Nanobody design against a DUF7673 family protein from Comamonadaceae

Target sequence: MRPWHPTAEQLDALAKLWQLGQGDSSGEKAAAKLLLGLYNGRRFPFDLTDLRLLDEANLARALLVLEMDARPRQEVHELLGMIFQHPRGHFGDEFEWRAYELRLKGRTKKAFLPERARLCPVERV

Starting nanobody, numbered sequentially along the chain rather than by an antibody scheme: EVQLVESGGGVVQPGGSLRLSCVASRIDFRLFIAAWYRQTPGNQRDWLATIYGGGITQYADSVKGRFTVSRDNAKNTVYLQMNSLRPEDTALYYCRDTLRDYWGQGTLVTVSS

This is the structural model for those sequences.
């Protein structure tokens, strides 16, 4: 048996929360900030009351992802790289760029800015 | 917008095999999370299998071991290989873009003597 892999529901929830987190509404930003907190909780602490901004379906997804990441064998940015076939195998630059867009503490280094182009789900090639 | 076109359906005898294809266009295929469903008259669509951009696959218990989902990124195509077909596999088979909730038109599979 291979080591633990997330359940189908957990992977689906992560993918959908990532997609949701690319928008600009309060609930969409809450999804982005949740995933940033899982990516690096010291640099991007998450305000638990922001879960109140999610509708019921996305709250259920958030709870699945929290359960998935409570005892991780792989990080959320690595799982997203597998889900979306990222060229470098992880979404680290995408998380750093999103934190920059949201003006969160733990500022994105300038070296990440040129690499962000065309990694968004809307455009790649 | 995303377009999904299924093909490969047909009539096959019990115990036979078919391979269904789903060609996706107007999408970055690496962001395409594809799922296969089937539907019989009067019933809801049943989930069968999912394949992620990175190649992870998941299957419903009812088809595990008989059906295999795969992808060919060069052809923007996802496949469903169906082996050991049974009469109860007779259905309209759909490809779905899971993230954007788009569906293809479906391709009919009939398993009959």
């Amino acid at each position: 048996m291979r080591p633990w892999h997330p359940t189908a529901e957990q992977l689906d929830a992560l993918a959908k929360l990532w997609q949701l987190g690319q928008g600009d509404s309060s609930g969409e930003k809450a999804a982005a900030k949740l995933l940033l907190g899982l990516y690096n909780g010291r640099r991007f602490p998450f305000d638990l009351t922001d879960l109140r901004l999610l509708d019921e379906a996305n709250l259920a997804r958030a709870l699945l992802v929290l359960e998935m990441d409570a005892r991780p064998r792989q990080e959320v940015h690595e799982l997203l790289g597998m889900i979306f076939q990222h060229p470098r195998g992880h979404f680290g630059d995408e998380f750093e760029w999103r934190a920059y867009e949201l003006r969160l503490k733990g500022r994105t280094k300038k070296a990440f800015l040129p690499e962000r182009a065309r990694l968004c789900p809307v455009e790649r090639v | 917008e995303v377009q999904l076109v299924e093909s490969g359906g047909g009539v096959v005898q019990p115990g036979g095999s078919l391979r269904l294809s789903c060609v996706a266009s107007r999408i970055d295929f690496r962001l395409f999370i594809a799922a296969w469903y089937r539907q019989t008259p009067g019933n809801q669509r049943d989930w069968l299998a999912t394949i992620y951009g990175g190649g992870i696959t998941q299957y419903a218990d009812s088809v595990k071991g008989r059906f295999t989902v795969s992808r060919d990124n060069a052809k923007n195509t996802v496949y469903l290989q169906m082996n050991s077909l049974r009469p109860e596999d007779t259905a309209l088979y759909y490809c779905r873009d899971t993230l954007r909730d788009y569906w293809g038109q479906g391709t009919l599979v009939t398993v009959s003597s």

All structures and binding outcomes described here were computed, not measured.

The first step, Y52F, was predicted to be deleterious. In the starting binder, Tyr52 of CDR2 lay against Leu11 and Ile83 of the target, whereas the phenylalanine variant could not be placed on the target reliably. The edit kept the aromatic ring and removed only its hydroxyl, which suggested that the polar tip mattered, although the starting contacts did not show why. The starting design remained the running best.

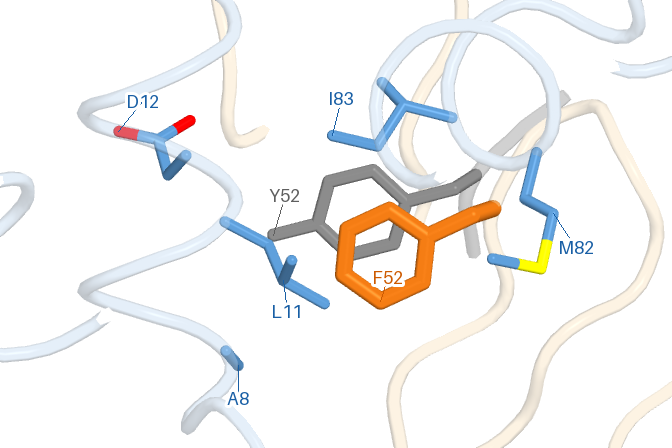
Close-up of Y52F near target Ala8, Leu11, Asp12, Met82 and Ile83, with the old side chain in gray, the new one in orange and the target's residues in blue. Only one of the repeated predictions is pictured each time, with dashes for its possible hydrogen bonds; the text goes by what most predictions agree on, which may be fewer bonds.

With I56L+R100F, predicted binding was greatly improved. In the binder's CDR3, Arg100 had made no lasting contact, while Phe100 settled against target Gln19 and Pro121. In CDR2, Ile56 had touched target Leu11 and Met82, and Leu56 kept only Met82. Binder Arg30 also gained contact with target Leu119. An aromatic face pairs well with a proline ring, so Phe100 was a plausible source of the gain, but the edits came together and neither could be credited alone. Both were carried forward in the new running best.

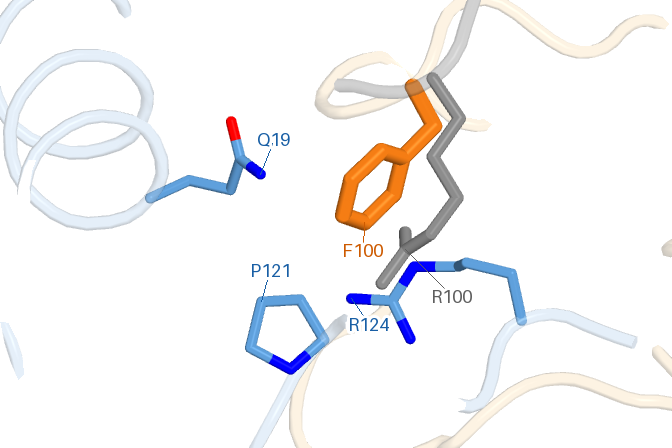
Close-up of R100F with target Gln19, Pro121 and Arg124.

G53S was computed to be strongly unfavorable. The backbone of Gly53, in the binder's CDR2, had been hydrogen-bonded to the backbone of target Ile83, and with serine no dependable binding mode emerged. Glycine permits close approach and backbone angles that other residues adopt poorly, so even a small side chain may have crowded or distorted this pairing. The edit was dropped.

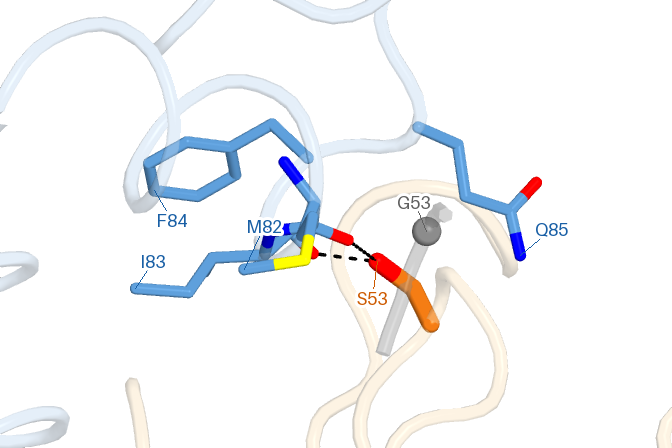
Close-up of G53S with target Met82, Ile83, Phe84 and Gln85.

R30I made the nanobody much less likely to bind, by the model. Arg30 in CDR1 had paired backbone to backbone with target Gln85, rested against Gln85 and Leu119, and formed hydrogen bonds to the backbone of target Ala117 and Arg118. The isoleucine variant had no well-defined position on the target. A shorter, branched, nonpolar side chain probably could not replace arginine's combination of reach and hydrogen-bond donors along these loops. Arg30 was kept.

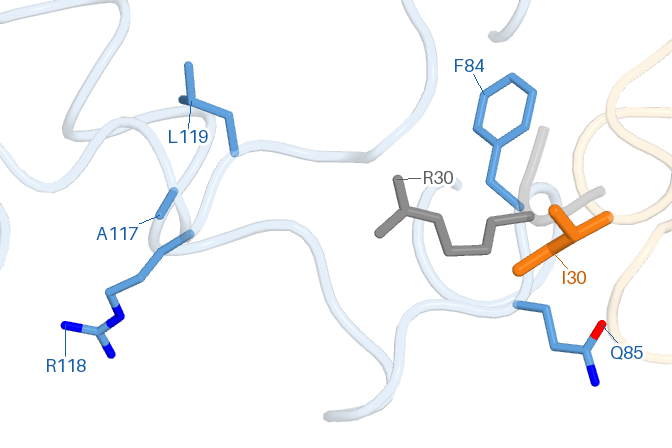
Close-up of R30I with target Phe84, Gln85, Ala117, Arg118 and Leu119.

The next step, L31A+F100W, reduced predicted binding. Leu31 in the binder's CDR1 had filled a hydrophobic patch of target Trp18, Phe84, Cys120 and Pro121, of which alanine reached only Phe84. At binder position 100, tryptophan kept target Gln19 but traded Pro121 for Val122 and Arg124. Elsewhere, binder Trp47 and Gln58 picked up interactions with target Ala8, and binder Arg30 lost its hydrogen bond to the target's Arg118 backbone. Both edited positions had let go of Pro121, a possible cause, though this step could not divide the loss between them. Neither edit was retained.

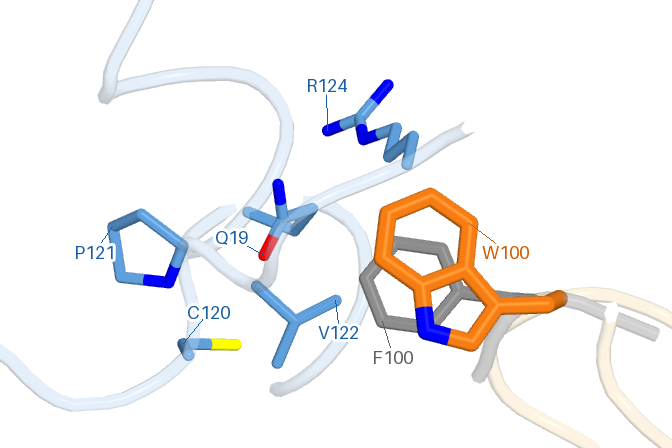
Close-up of F100W with target Gln19, Cys120, Pro121, Val122 and Arg124.

L99D was predicted to be severely damaging. Leu99 in the binder's CDR3 had nestled among target Ala15, Lys16, Gln19 and Phe84, and the aspartate variant yielded no trustworthy complex. The nearby lysine might seem to invite an acid, but the site appeared to need nonpolar surface, and burying a carboxylate beside alanine and phenylalanine would be costly. The running best kept its leucine.

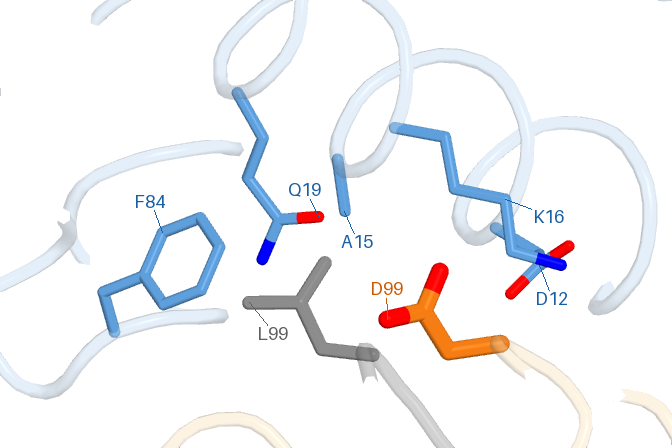
Close-up of L99D with target Asp12, Ala15, Lys16, Gln19 and Phe84.

After D28S, predicted binding was sharply reduced. Asp28 in the binder's CDR1 had only grazed target Leu119 and Arg124. Ser28 formed a hydrogen bond with target Glu123, but the nanobody shifted on the target. Binder Asp101 gained a salt bridge to target Lys16, while binder Arg30 lost its hold on target Arg118 and Leu119, and binder Leu31 left target Pro121. Asp28 may have held CDR1 in place, through either the loop's shape or attraction to Arg124, and the new polar contacts apparently did not make up for the displacement. The edit was set aside.

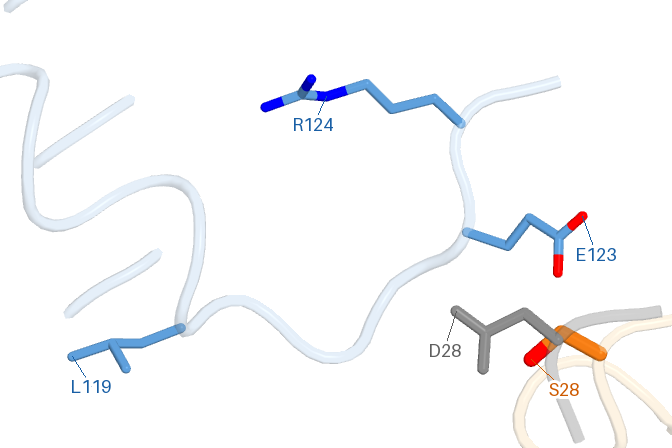
Close-up of D28S with target Leu119, Glu123 and Arg124.

F100W on its own was computed to be highly unfavorable. Binder Phe100 had touched target Gln19 and Pro121, while Trp100 touched Gln19 and Val122. The larger ring again missed the proline, suggesting that it was too bulky to sit where phenylalanine did. Tryptophan alone was thus enough to cause a loss, and the earlier result for L31A+F100W could not be blamed on Ala31. The contacts did not explain why that pair had fared less badly. Phe100 stayed.

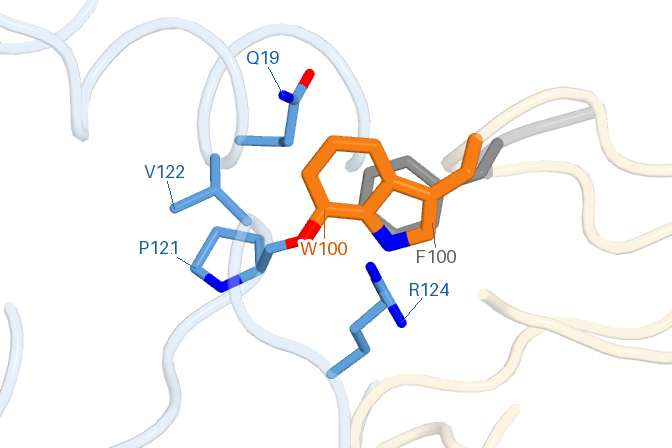
Close-up of F100W with target Gln19, Pro121, Val122 and Arg124.

Q58A was predicted to be beneficial. Gln58 in the binder's CDR2 had leaned on target Ala8, which the alanine merely brushed. Its neighbors took over: binder Trp47, in the framework, came against Ala8, and binder Tyr52 formed hydrogen bonds with the Ala8 backbone and with target Asp12. Binder Arg30 gave up its hydrogen bond to the target's Arg118 backbone. Trimming the glutamine probably let this target helix settle closer to better partners. Ala58 joined the running best.

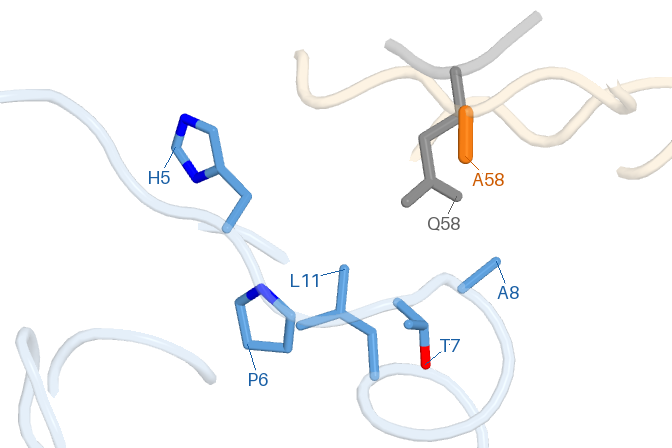
Close-up of Q58A with target His5, Pro6, Thr7, Ala8 and Leu11.

By the model, the R30Y variant was far less likely to bind. Binder Arg30 still had its backbone pairing with target Gln85 and lay along Gln85 and Leu119. Tyr30 made only glancing contact with target Ile83, Phe84, Gln85 and Leu119, and binder Phe100 came away from target Pro121. With both a ring and a branched aliphatic side chain faring poorly, the site seemed to favor the long, flexible shape of arginine, and perhaps its charge. The running best did not change.

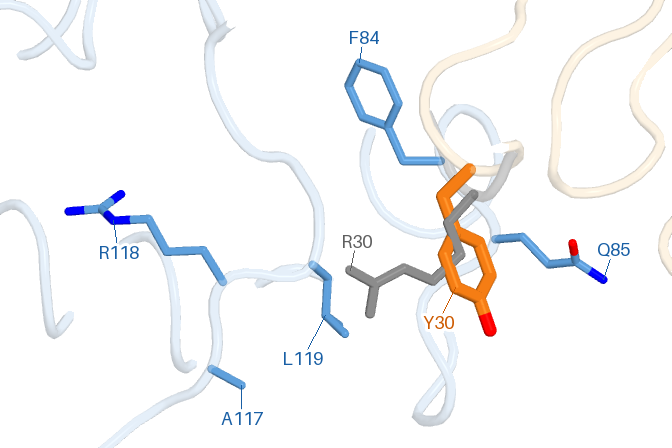
Close-up of R30Y with target Phe84, Gln85, Ala117, Arg118 and Leu119.

G55T left predicted binding essentially unchanged. Gly55 in the binder's CDR2 had skimmed target Met82, and threonine made no persistent contact. Binder Gly54 lost its backbone hydrogen bond to Met82, and binder Arg30 lost both backbone pairing and packing with target Gln85. The contacts did not explain why these losses cost so little. With no gain to show, the edit was not carried forward.

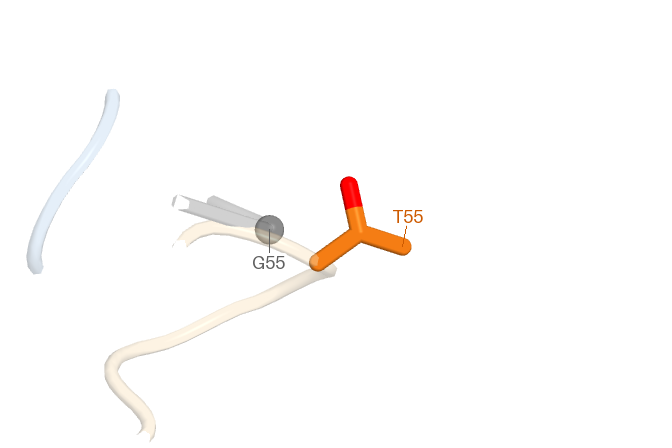
Close-up of G55T, with no target residue near enough to be drawn.

A34G was predicted to be advantageous. Neither alanine nor glycine at this position in the binder's CDR1 made stable contact with the target, so the interface offered no direct explanation. Removing the methyl group may have eased the nanobody's internal packing or let the adjacent Ile33 sit more comfortably, but that was conjecture. The variant became the running best.

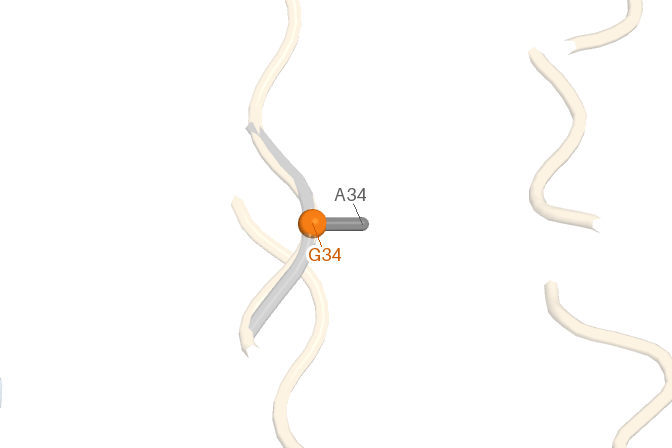
Close-up of A34G, which has no target residue close enough to show.

L99I was computed to be unfavorable. Like the leucine, binder Ile99 lay among target Ala15, Lys16, Gln19 and Phe84, but the hydrogen bond from this position's backbone to Lys16 disappeared. Isoleucine branches closer to the main chain and may have nudged CDR3 out of the geometry that bond required. Keeping the site nonpolar preserved the packing, as aspartate had not, yet shape also seemed to count. Leu99 was retained.

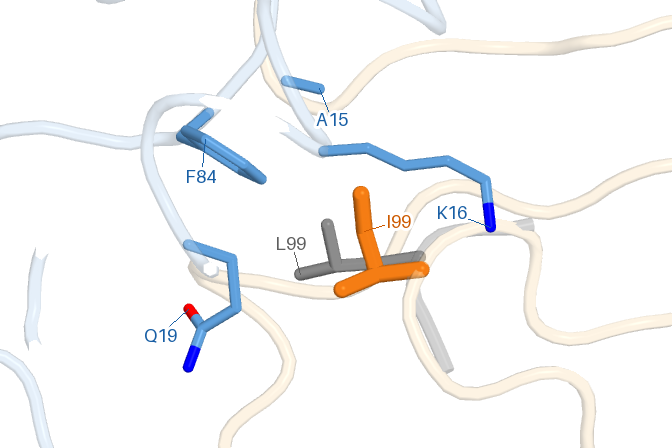
Close-up of L99I with target Ala15, Lys16, Gln19 and Phe84.

For L56G+F100W, the predicted effect was strongly deleterious. Binder Leu56 had covered target Met82, and binder Phe100 had rested on target Gln19 and Pro121. The variant gave no reliable arrangement of the two proteins. Glycine removed a hydrophobic partner for the methionine, but tryptophan had already been damaging alone in an earlier background, so the cost of Gly56 remained unknown. Both edits were discarded.

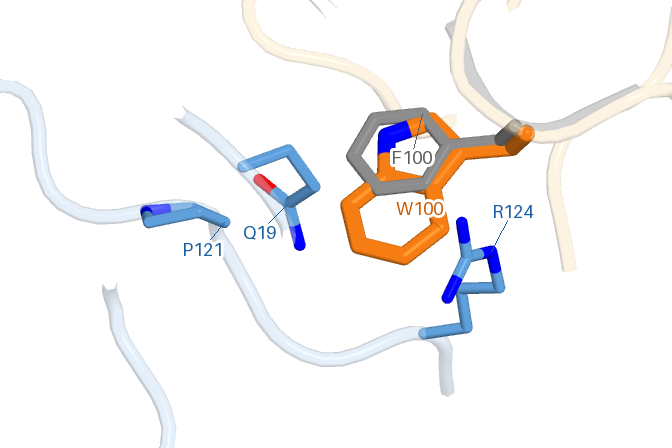
Close-up of F100W, with the variant laid onto the earlier design's pose, beside target Gln19, Pro121 and Arg124.

Predicted binding was reduced by L31G. Binder Leu31 had sat against target Trp18, Phe84 and Pro121, whereas glycine came only into faint contact with Phe84, Leu119 and Pro121. The backbone of binder Phe29 also lost its hydrogen bond to target Gln85. Removing the side chain probably left the hydrophobic patch unfilled and loosened CDR1. The running best kept Leu31.

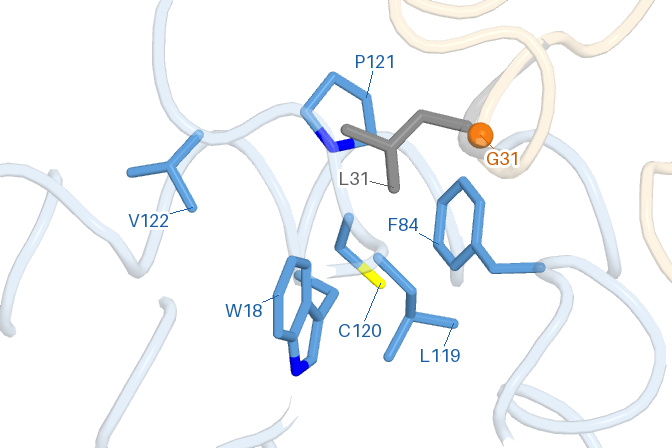
Close-up of L31G with target Trp18, Phe84, Leu119, Cys120, Pro121 and Val122.

L56I+A58Q, which restored the starting residues at both CDR2 positions, was predicted to be very damaging. Binder Ile56 touched target Met82 as leucine had, and binder Asn73 gained packing against target Gln85. Binder Gln58 returned to target Ala8, while binder Trp47 lost that contact and binder Tyr52 lost its hydrogen bonds to Ala8 and Asp12. This reversed the rearrangement seen with Q58A and supported the idea that glutamine obstructed its neighbors, though isoleucine may have added to the loss. Leu56 and Ala58 stayed in place.

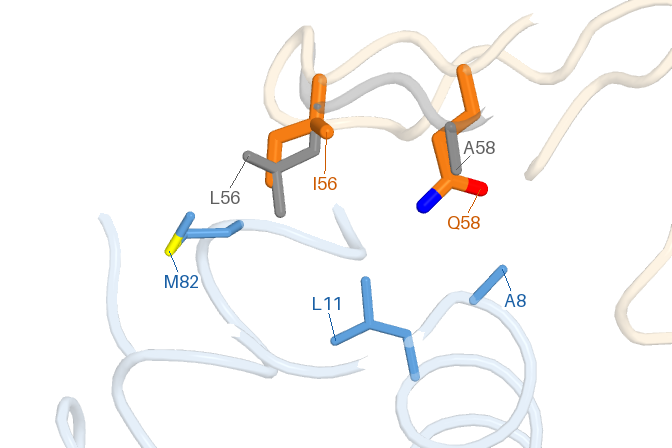
Close-up of L56I+A58Q with target Ala8, Leu11 and Met82.

With Y52G+T98A, the model judged the nanobody much less likely to bind. Binder Tyr52 had combined packing against target Leu11 and Ile83 with hydrogen bonds to the Ala8 backbone and Asp12. Thr98, in the binder's CDR3, had touched Asp12 and bonded through its backbone to target Lys16. The variant could not be positioned with any certainty. Both edits stripped side-chain atoms from around Asp12, a likely cause, but their shares could not be separated. Neither was adopted.

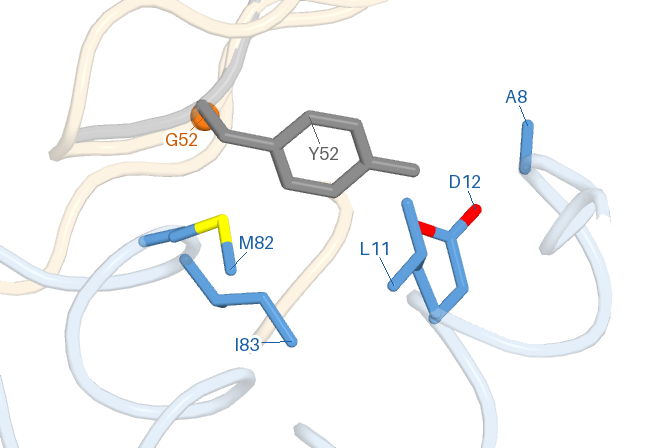
Close-up of Y52G, with the variant superposed on the earlier design's pose, beside target Ala8, Leu11, Asp12, Met82 and Ile83.

Y52W+L99S was computed to be markedly unfavorable. Binder Tyr52 had engaged target Ala8, Leu11, Asp12 and Ile83, and binder Leu99 had engaged target Ala15, Lys16, Gln19 and Phe84. No convincing complex was obtained once they were replaced. Tryptophan is bulkier than tyrosine and lacks its hydroxyl, and serine offers little to a nonpolar site, so either edit could have been responsible. The running best stood.

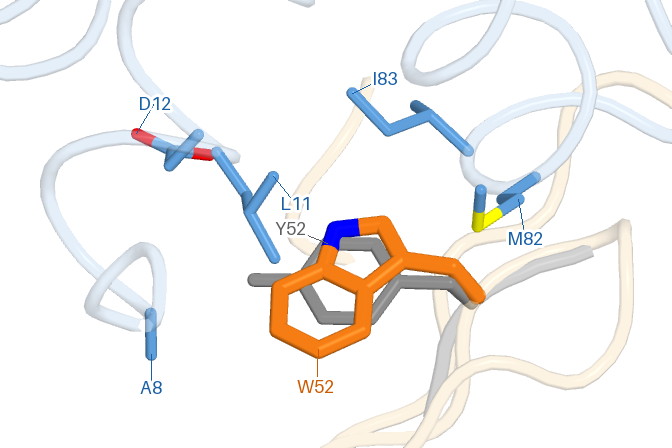
Close-up of Y52W with target Ala8, Leu11, Asp12, Met82 and Ile83.

The best design overall carried A34G+I56L+Q58A+R100F. Its predicted binding was greatly improved over the start, and its interface was modelled with confidence.

Final sequence: EVQLVESGGGVVQPGGSLRLSCVASRIDFRLFIGAWYRQTPGNQRDWLATIYGGGLTAYADSVKGRFTVSRDNAKNTVYLQMNSLRPEDTALYYCRDTLFDYWGQGTLVTVSS

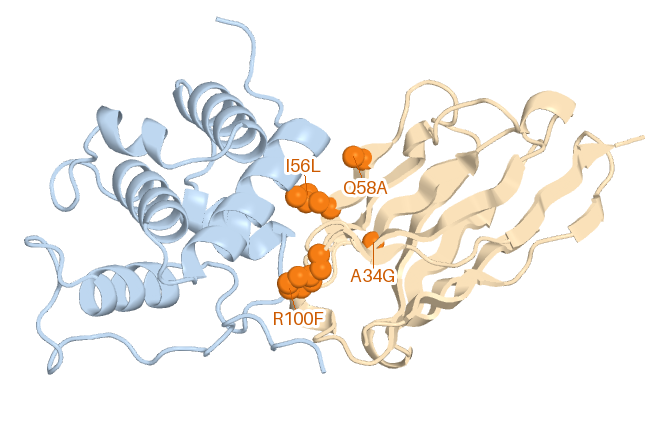
The whole final complex, with the target in pale blue, the binder in pale orange and the side chains that differ from the start as orange spheres.

Taken together, the predictions favored a binder that covered the target's nonpolar helical surface with closely fitting side chains and held the neighboring loop through backbone hydrogen bonds. They favored leucine at binder position 99, among target Ala15, Lys16, Gln19 and Phe84, leucine at 31 against target Trp18, Phe84 and Pro121, and phenylalanine at 100 against target Gln19 and Pro121. Tyrosine suited binder position 52, offering a ring to target Leu11 and Ile83 and hydrogen bonds to Ala8 and Asp12, apparently helped by a small residue at 58 that also let binder Trp47 reach Ala8.

Along the target's Met82 to Gln85 stretch, the predictions favored glycine at binder position 53 and arginine at 30. They also favored Asp28 and Gly34 in the binder, despite little or no direct contact. Binder Leu56 covered target Met82 but was never tested alone. Binder Ile33 against target Ile83 and Phe84, and the salt bridge from binder Asp101 to target Lys16, went untested, as did the potentially repulsive placement of binder Arg96 near that lysine.

The changes to avoid in the binder, by these predictions, were charge or early branching at 99, tryptophan at 100, removing the side chain at 31, losing the hydroxyl at 52, glutamine at 58, serine at 28 or 53, and isoleucine or tyrosine at 30.